Fitting an antibody to a YukD family protein

How can a binder cover an oily surface that has negative charges along its edge? That is the problem posed by this site on a YukD family type VII secretion protein from Bacillota. Its strands expose aromatic and aliphatic side chains that favor burial, while nearby acidic side chains need water or a polar partner.

The target sequence is: MDERVLVEVYVPAAGKYLEILLPVQAQLRSLHIYVAQLLEQTWGLKENSLADCCWYLEQQDILPNFQLTVQEAGIRNGERIVLL

The starting antibody Fv is: VH: QVQLVQSGAEVKKPGASVKVSCKASGYRITNLLLHWVRQAPGQRLEWMGWIVFNDGYTKYSQKFQGRVTITRDTSASTAYMELSSLRSEDTAVYYCAGYHLKSPNAGAFDYWGQGTLVTVSS VL: DIQMTQSPSTLSASVGDRVTITCRASQSINYVLAWYQQKPGKAPKLLIYDYNKLQSGVPSRFSGSGSGTEFTLTISSLQPDDFATYYCQQGGLSGITFGQGTKVEIK

Structure prediction before any mutation:
Amino acid sequence: MDERVLVEVYVPAAGKYLEILLPVQAQLRSLHIYVAQLLEQTWGLKENSLADCCWYLEQQDILPNFQLTVQEAGIRNGERIVLL
Amino acid sequence: QVQLVQSGAEVKKPGASVKVSCKASGYRITNLLLHWVRQAPGQRLEWMGWIVFNDGYTKYSQKFQGRVTITRDTSASTAYMELSSLRSEDTAVYYCAGYHLKSPNAGAFDYWGQGTLVTVSS
Amino acid sequence: DIQMTQSPSTLSASVGDRVTITCRASQSINYVLAWYQQKPGKAPKLLIYDYNKLQSGVPSRFSGSGSGTEFTLTISSLQPDDFATYYCQQGGLSGITFGQGTKVEIK
């Protein structure tokens, strides 16, 4: 069973966002690699331009530890994640 | 290491605006989360807001929402804090202060500007 | 908003004394707590971050501890350079608040 949450990932540098399904058991470190590449490809950004970003969970006002899973970080459906 | 150098002291009348600059130089300033914090004479520090230097994303203290605007000019490596509708209670030393987003000490200010005294008097 | 109350407001001490300064939060905090030293006319200097971690270049006589709503800064053996005002900070992003300060004076 592969439970997922639907989140909004906003990139201020691009002024754009995308809705993304995140597996609850995946670590944020691994997901960042995937999310950054997806956004770069989708928006035609320079390769690795988002690689050094961190995640800001705007509603929670935290910068989660990338070792956490989605579930451990408390990321739920409707979370707005800002790539800073 | 990062150096933060602020603009000079200002004297303003009530109702005016002030814009304080903070020039950043040094290691990886694009990863800097730059805050503005003020200290009235003999009082505690008071957080006003922050900006991510790289992308311009901002957050403001609810107390100052509507009166403060924080911006940056990437070509000049400079952030600005503008406070409008000044009152005598706004007399304070204004600091820019920051930390790198990925630093182990993120959340605590390891870099400080020298402070800018803003005096508001009629 | 989380209010931070420091005690004592002023502390008279001699070189070599063990000094303890307390910061109490109005509600439990997430251990994002920092301690600063400030001398007249100067910007604050970071001493402790994440409530108990010593900042690089800060002497080991400074230490932090605490939990829940109560946090302390300890100076194990006060030195002449340590006469200053000390502030705690809770939070590190959008909800930052500071204590009112503790002035450490020469006895």
């Amino acid at each position: 069973m592969d439970e997922r949450v639907l989140v909004e990932v906003y990139v201020p540098a691009a002024g754009k966002y995308l809705e993304i399904l995140l597996p609850v058991q995946a670590q944020l470190r691994s997901l960042h690699i995937y999310v950054a590449q997806l956004l770069e490809q989708t928006w035609g950004l320079k390769e690795n331009s988002l690689a050094d970003c961190c995640w800001y969970l705007e509603q929670q006002d935290i910068l989660p530890n990338f070792q956490l899973t989605v579930q451990e970080a408390g990321i739920r459906n409707g979370e707005r994640i800002v790539l800073l | 290491q990062v150096q933060l150098v602020q603009s000079g002291a200002e004297v303003k009348k009530p109702g005016a605006s002030v814009k304080v600059s903070c020039k950043a130089s040094g290691y990886r300033i694009t990863n800097l989360l730059l805050h503005w914090v003020r200290q009235a004479p003999g009082q505690r520090l008071e957080w006003m807001g922050w900006i991510v230097f790289n992308d311009g994303y901002t957050k403001y203290s609810q107390k100052f929402q509507g009166r403060v605007t924080i911006t940056r000019d990437t070509s000049a490596s400079t952030a600005y804090m503008e406070l409008s509708s000044l009152r005598s209670e706004d007399t304070a030393v204004y600091y820019c202060a920051g930390y790198h987003l990925k630093s182990p000490n993120a959340g605590a200010f390891d870099y400080w500007g020298q402070g800018t005294l803003v005096t508001v008097s009629s | 908003d989380i209010q931070m109350t420091q005690s004592p407001s002023t502390l008279s001490a001699s070189v070599g004394d063990r000094v303890t300064i307390t910061c109490r939060a109005s509600q439990s905090i997430n251990y994002v707590l920092a301690w600063y030293q400030q001398k007249p006319g100067k910007a604050p200097k970071l001493l402790i971050y994440d409530y108990n971690k010593l900042q690089s270049g800060v002497p080991s006589r400074f230490s932090g501890s605490g939990s829940g709503t109560e946090f302390t800064l300890t100076i194990s053996s006060l030195q002449p350079d340590d006469f200053a005002t000390y502030y705690c900070q809770q939070g590190g992003l959008s909800g930052i608040t500071f204590g009112q300060g503790t002035k450490v004076e020469i006895k």

All structures and changes in binding described here are computed predictions, and none has been checked by experiment. Antibody residues are marked heavy or light and numbered sequentially along each chain, not by an antibody scheme. Residues without a chain name belong to the target. Each round is compared with the parent, the best design up to that point.

1. What does heavy Y57D do? This CDR-H2 tyrosine lies against target Y10, P12, Y56, V82 and L84 and hydrogen bonds to E58. The modelled interaction gets much weaker, so the parent stays. The variant has no reliable predicted pose. Aspartate probably leaves the oily patch uncovered while bringing a negative charge close to E58.

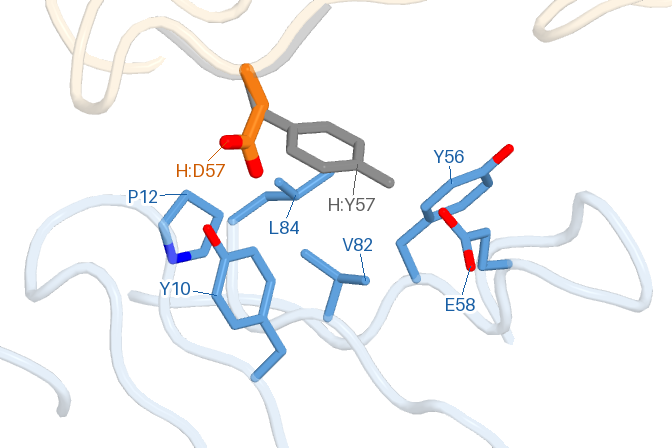
Heavy Y57D is overlaid on the parent's pose, with the old side chain gray, the new one orange, and target Y10, P12, Y56, E58, V82 and L84 blue. The close-ups each come from a single predicted structure, whose polar contacts are dashed; only those that persist from model to model count as bonds in the text.

2. How do heavy V52A, heavy Y57Q and heavy L101R fare together? The valine touches target L84, the tyrosine covers the patch around Y56, and the CDR-H3 leucine meets C54 and L84. The variant underperforms badly in silico and is dropped. It cannot be placed with confidence. Each edit takes hydrophobic surface away from L84, a plausible cause, though their effects cannot be separated.

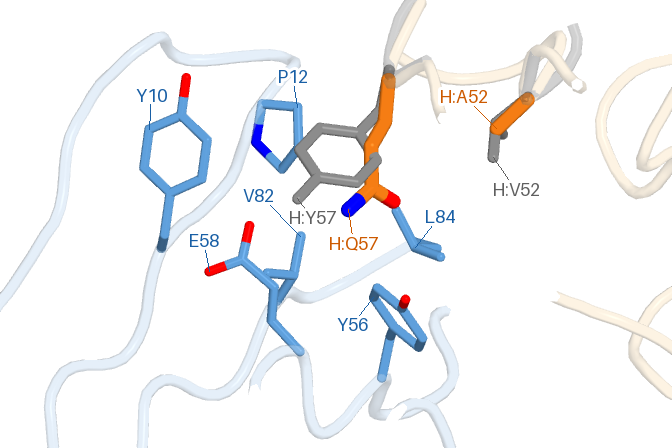
Heavy Y57Q and heavy V52A are overlaid on the parent's pose near target Y56, E58, V82 and L84.

3. What follows from heavy W50R, heavy K102R and light G95R? The tryptophan rests on target Y56, the lysine forms a salt bridge with D52 and bonds to its backbone, and the glycine grazes D61. Predicted binding falls sharply, and the parent is retained. No dependable pose emerges. Arginine can pair with acids, but here it may sacrifice aromatic packing or crowd the space that glycine leaves open.

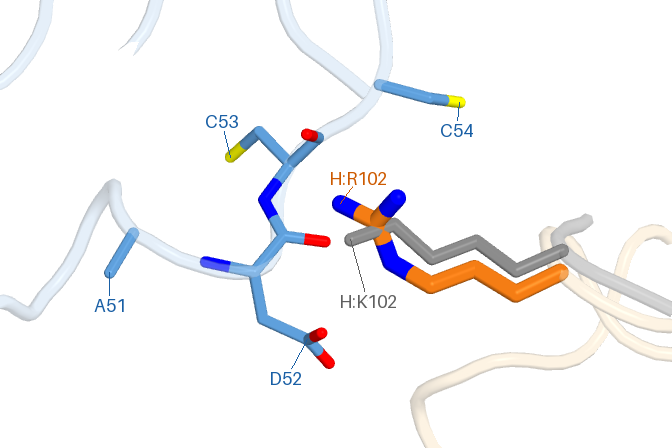
Heavy K102R is overlaid on the parent's pose beside target A51, D52, C53 and C54.

4. What is the effect of heavy P104E? This CDR-H3 proline has no consistent contact with the target. The edit outperforms the parent in silico and is carried forward. Glutamate makes no lasting contact either, so the contacts do not explain the gain. Removing proline's backbone constraint might let the loop settle differently.

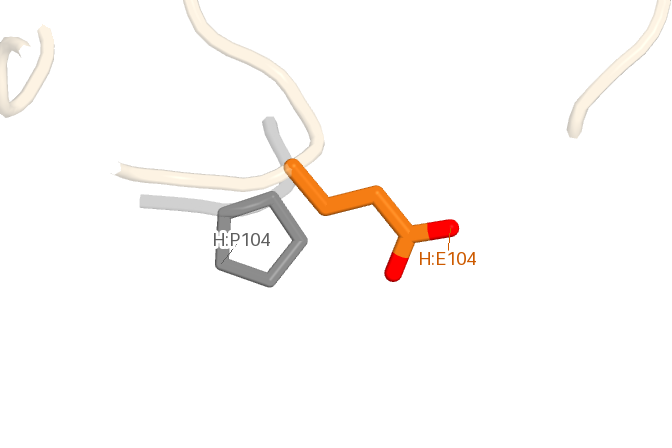
Heavy P104E is shown with no target residue near enough to draw.

5. What happens with heavy Y57H and light L93I? The tyrosine spans the patch around target V82 and L84, while the CDR-L3 leucine touches Y56, D61, I62 and L63. The modelled interaction becomes far weaker, and neither edit is kept. The pose is uncertain. Histidine is smaller and more polar than tyrosine, and isoleucine branches nearer the backbone than leucine, so either could disturb the fit.

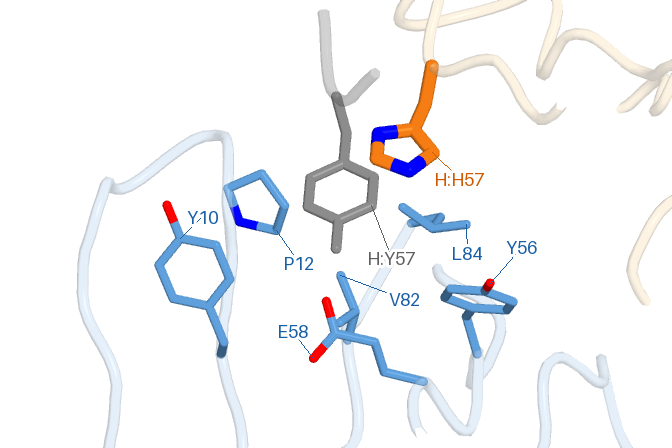
Heavy Y57H is shown among target Y10, P12, Y56, E58, V82 and L84.

6. How does the design respond to heavy G107N? This CDR-H3 glycine makes no regular target contact. The variant underperforms by a wide margin in silico and is set aside. Asparagine brushes I62 and L63, light V32 reaches I62, and the light L93 backbone bonds to D61. However, heavy D55 leaves P12 and A13, and heavy Y57 leaves Y10. The added side chain may favor light chain contacts at the expense of CDR-H2.

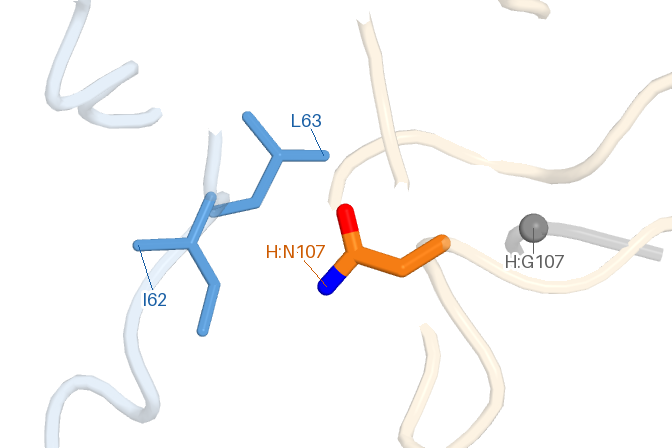
Heavy G107N appears beside target I62 and L63.

7. What comes of heavy Y57A? The tyrosine supplies both a ring against the target's hydrophobic patch and a hydrogen bond to E58. A much weaker modelled interaction results, leaving the parent in place. No trustworthy pose is found. Alanine adds no charge, which suggests that simply losing the large side chain is costly.

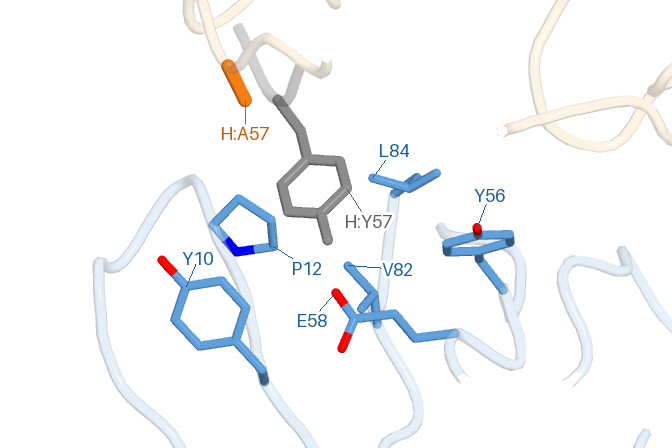
Heavy Y57A is drawn with target Y10, P12, Y56, E58, V82 and L84.

8. And what of heavy Y57F? The same tyrosine contacts target Y10, P12, Y56, V82 and L84 and bonds to E58. The variant performs about the same in silico, so the parent keeps tyrosine. Phenylalanine preserves the packing and loses the hydrogen bond. Taken with the alanine and aspartate results, this points to the hydrophobic ring as the important part, with the hydroxyl adding little.

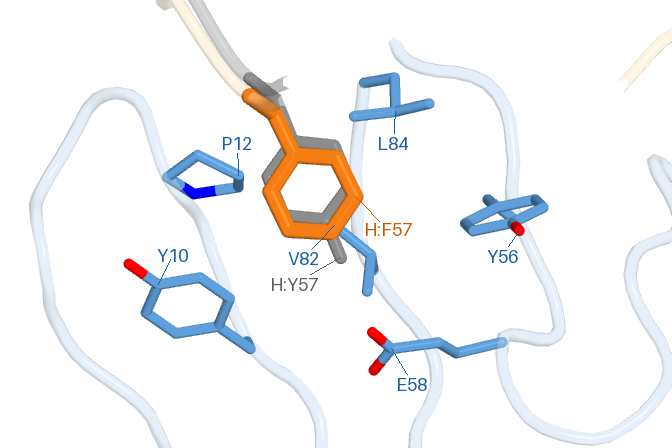
Heavy Y57F is shown against target Y10, P12, Y56, E58, V82 and L84.

9. What do heavy W50M and heavy L101V do as a pair? The tryptophan lies on target Y56, and the leucine on C54 and L84. In silico the pair falls far short of the parent and is discarded. Its position on the target is unresolved. Both replacements are hydrophobic but smaller, so reach and shape probably matter at one or both positions.

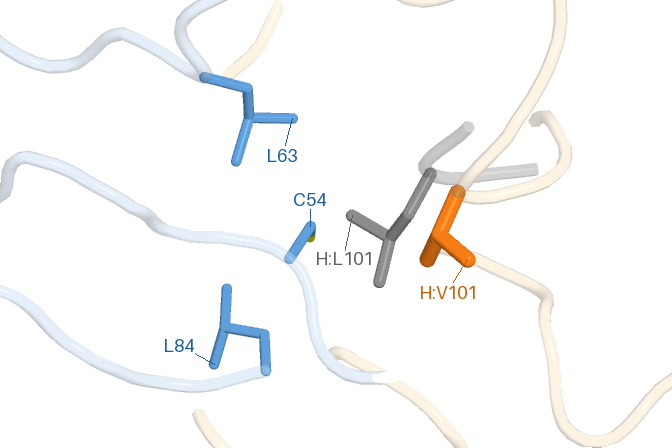
Heavy L101V is overlaid on the parent's pose near target C54, L63 and L84.

10. Where do heavy L101I and light G92Y lead? The leucine contacts target C54 and L84, while the CDR-L3 glycine has no stable partner on the target. The modelled interaction gets stronger, and both edits join the parent. Isoleucine keeps C54 but gives up L84, and the new tyrosine rests on I62. Heavy K59 moves its salt bridge from E58 to D61, and light S94 gains a backbone-to-backbone hydrogen bond with D61. Meanwhile heavy Y57 loses Y10 and light L93 loses Y56. Covering I62 and engaging D61 may outweigh those losses, but neither edit is tested alone.

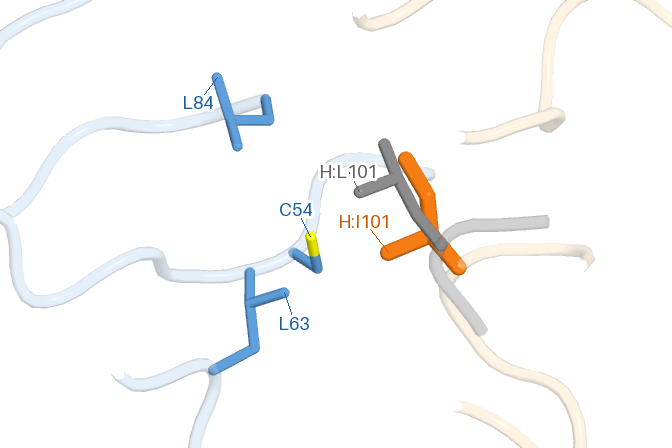
Heavy L101I appears with target C54, L63 and L84.

11. How do heavy N31D, light L93W and light G95R compare with the parent? The CDR-H1 asparagine just reaches target D52, the leucine lies against D61, and the glycine's backbone bonds to D61. The combination greatly underperforms in silico and is not kept. With no credible pose, the cause is open. Aspartate could repel D52, or the larger CDR-L3 side chains could crowd D61. Light G95R also features in the loss in round 3, but never appears alone.

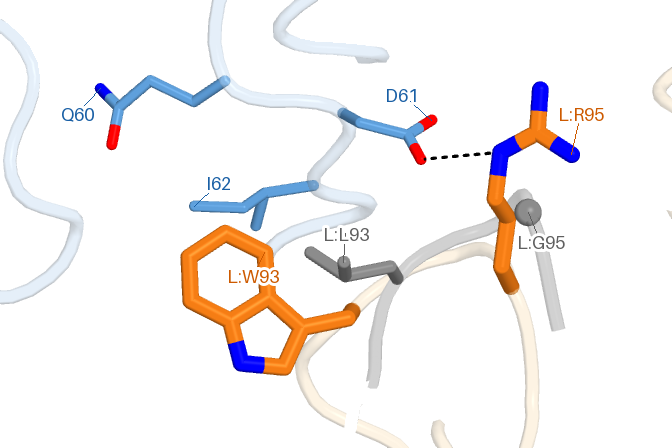
Light L93W and light G95R are shown near target Q60, D61 and I62.

12. What changes with heavy N31K, heavy A106S and light L93K? The asparagine grazes target D52, the alanine has no persistent contact, and the leucine touches D61. This set outperforms in silico and becomes the parent. Heavy K31 lies against D52 and hydrogen bonds to the backbones of D52 and L84. Light K93 keeps the D61 contact and bonds to the Q60 backbone, while heavy S106 finds no regular partner. Lysine's reach and positive tip plausibly suit these acidic edges, although the gain belongs to the set as a whole.

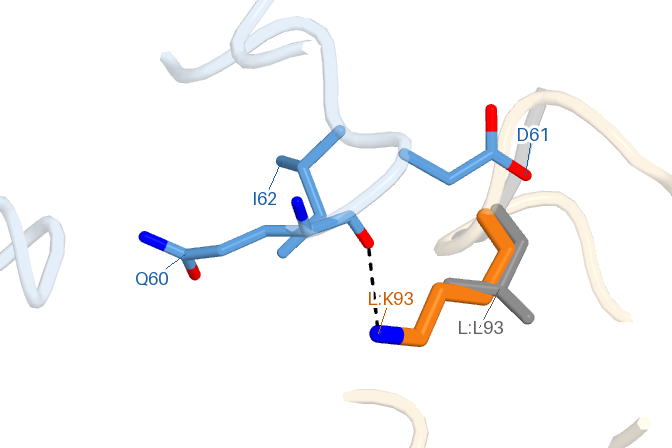
Light L93K is drawn beside target Q60, D61 and I62.

13. What does light S94F bring? This CDR-L3 serine hydrogen bonds to target D61 through both its side chain and its backbone. The modelled interaction gets far weaker, so serine stays. Phenylalanine contacts Y56, D61 and L63 and keeps the bond between backbones, but serine's other bonds disappear. Light K93 and light G95 also lose contacts with D61, and heavy K31 no longer rests on D52. The ring probably deprives D61 of polar partners, a cost the extra packing does not repay.

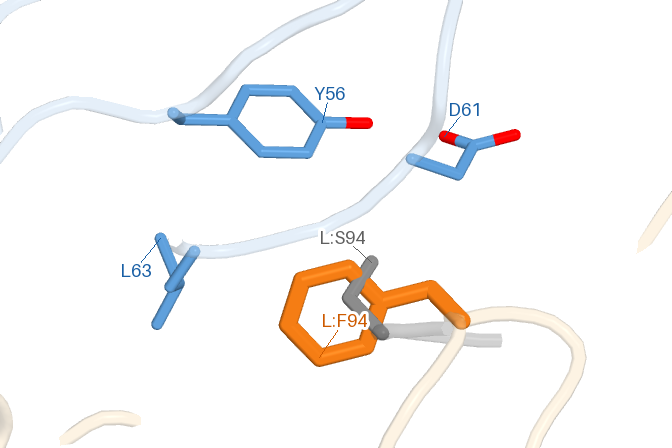
Light S94F is shown with target Y56, D61 and L63.

14. What is the result of heavy R28T, heavy D55E and heavy G107N? The arginine forms a salt bridge with target D52, the aspartate sits against P12 and A13, and the glycine has no settled contact. The variant underperforms in silico, and the parent stands. Threonine loses the bridge, glutamate only skims A13 and L84, and asparagine brushes L63. Heavy S103 and heavy E104 reach F66 and Q67 respectively, but heavy K102 loses its D52 bridge and its contacts with C53 and C54. Reduced charge pairing at D52 is a likely contributor.

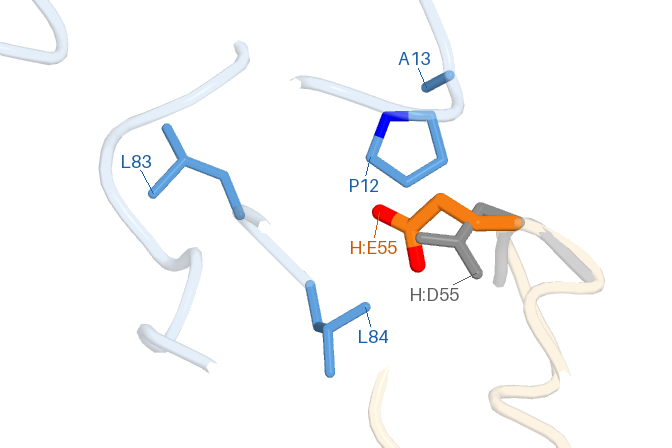
Heavy D55E appears near target P12, A13, L83 and L84.

15. How do heavy Y57F, heavy I101W and heavy K102W play out? The tyrosine covers target P12, Y56, V82 and L84 and bonds to E58, the isoleucine touches C54, and the lysine engages D52, C53 and C54. The modelled interaction weakens, and the edits are dropped. In a shifted pose, heavy W101 spreads over H32, D52, C53, C54 and F66, and the heavy W102 backbone bonds to Q67. Heavy F57 retains only L84, while heavy R28 and heavy K31 lose their polar links. Since phenylalanine alone makes little difference in round 8, the bulky tryptophans are the likelier cause.

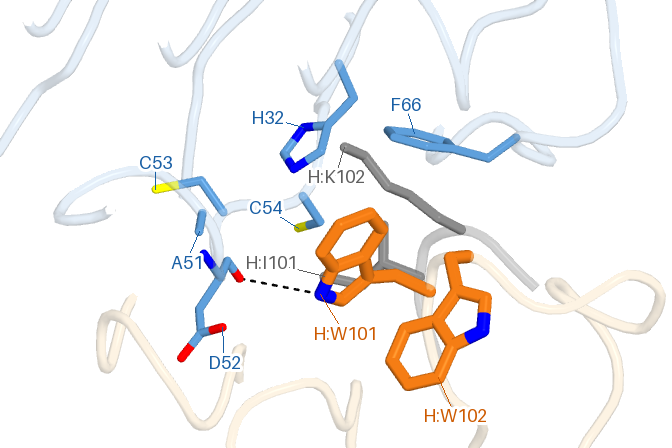
Heavy I101W and heavy K102W are shown near target H32, D52, C53, C54 and F66, with the parent overlaid on the new pose.

16. What comes of heavy K31R, heavy L33I and light S94R? The lysine touches target D52 and bonds to the D52 and L84 backbones, the leucine lacks a consistent contact, and the serine bonds to D61. The modelled interaction is essentially unchanged, and the parent is kept. Heavy R31 preserves the backbone bonds, while light R94 contacts Y56, D61 and L63 and keeps its own backbone bonded to D61. Heavy K59 regains Y56 and E58 as heavy K102 loses C53 and C54. Arginine may suit D61 better than phenylalanine does, though the accompanying edits could mask a cost.

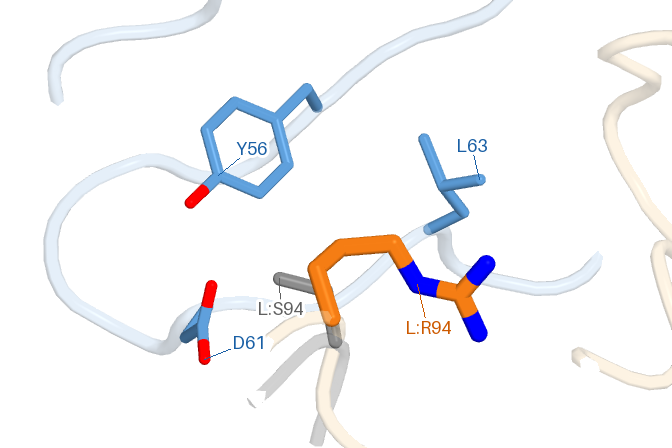
Light S94R is drawn with target Y56, D61 and L63.

Which design comes out best? It is the one from round 12, which far outperforms the start in silico and has a confidently predicted interface. It carries heavy N31K, heavy L101I, heavy P104E, heavy A106S, light G92Y and light L93K.

Its sequence is: VH: QVQLVQSGAEVKKPGASVKVSCKASGYRITKLLLHWVRQAPGQRLEWMGWIVFNDGYTKYSQKFQGRVTITRDTSASTAYMELSSLRSEDTAVYYCAGYHIKSENSGAFDYWGQGTLVTVSS VL: DIQMTQSPSTLSASVGDRVTITCRASQSINYVLAWYQQKPGKAPKLLIYDYNKLQSGVPSRFSGSGSGTEFTLTISSLQPDDFATYYCQQGYKSGITFGQGTKVEIK

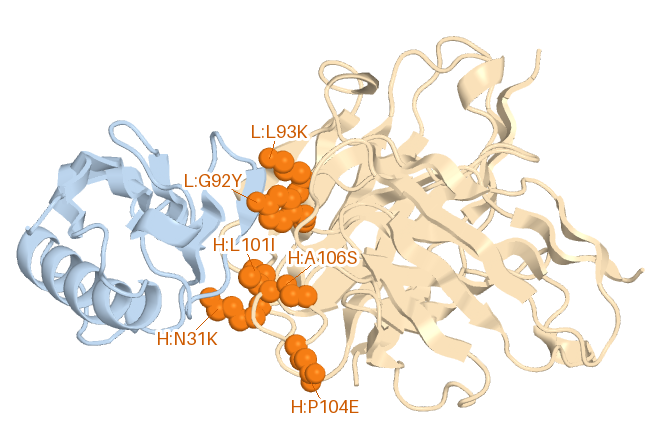
The whole final complex shows the target in pale blue, the binder in pale orange, and side chains that differ from the start as orange spheres.

What, then, does this target want from a binder? The predictions favor a hydrophobic center, most clearly a tyrosine or phenylalanine at heavy 57 over target P12, Y56, V82 and L84. Around it, the best design places heavy W50 on Y56 and L84, heavy V52 on L84, heavy I101 on C54 and light Y92 on I62, though the evidence for these comes from combined edits.

At the edges, the predictions favor long, positive side chains and hydrogen bond donors: heavy R28, heavy K31 and heavy K102 around D52, and light K93, light S94 and the light G95 backbone around Q60 and D61. They also prefer glutamate to proline at heavy 104, without a direct contact to explain it. They disfavor alanine or aspartate at heavy 57, phenylalanine at light 94 and asparagine at heavy 107. Less certainly, they argue against shrinking the hydrophobic center, putting arginine at light 95, or filling heavy 101 and heavy 102 with tryptophan.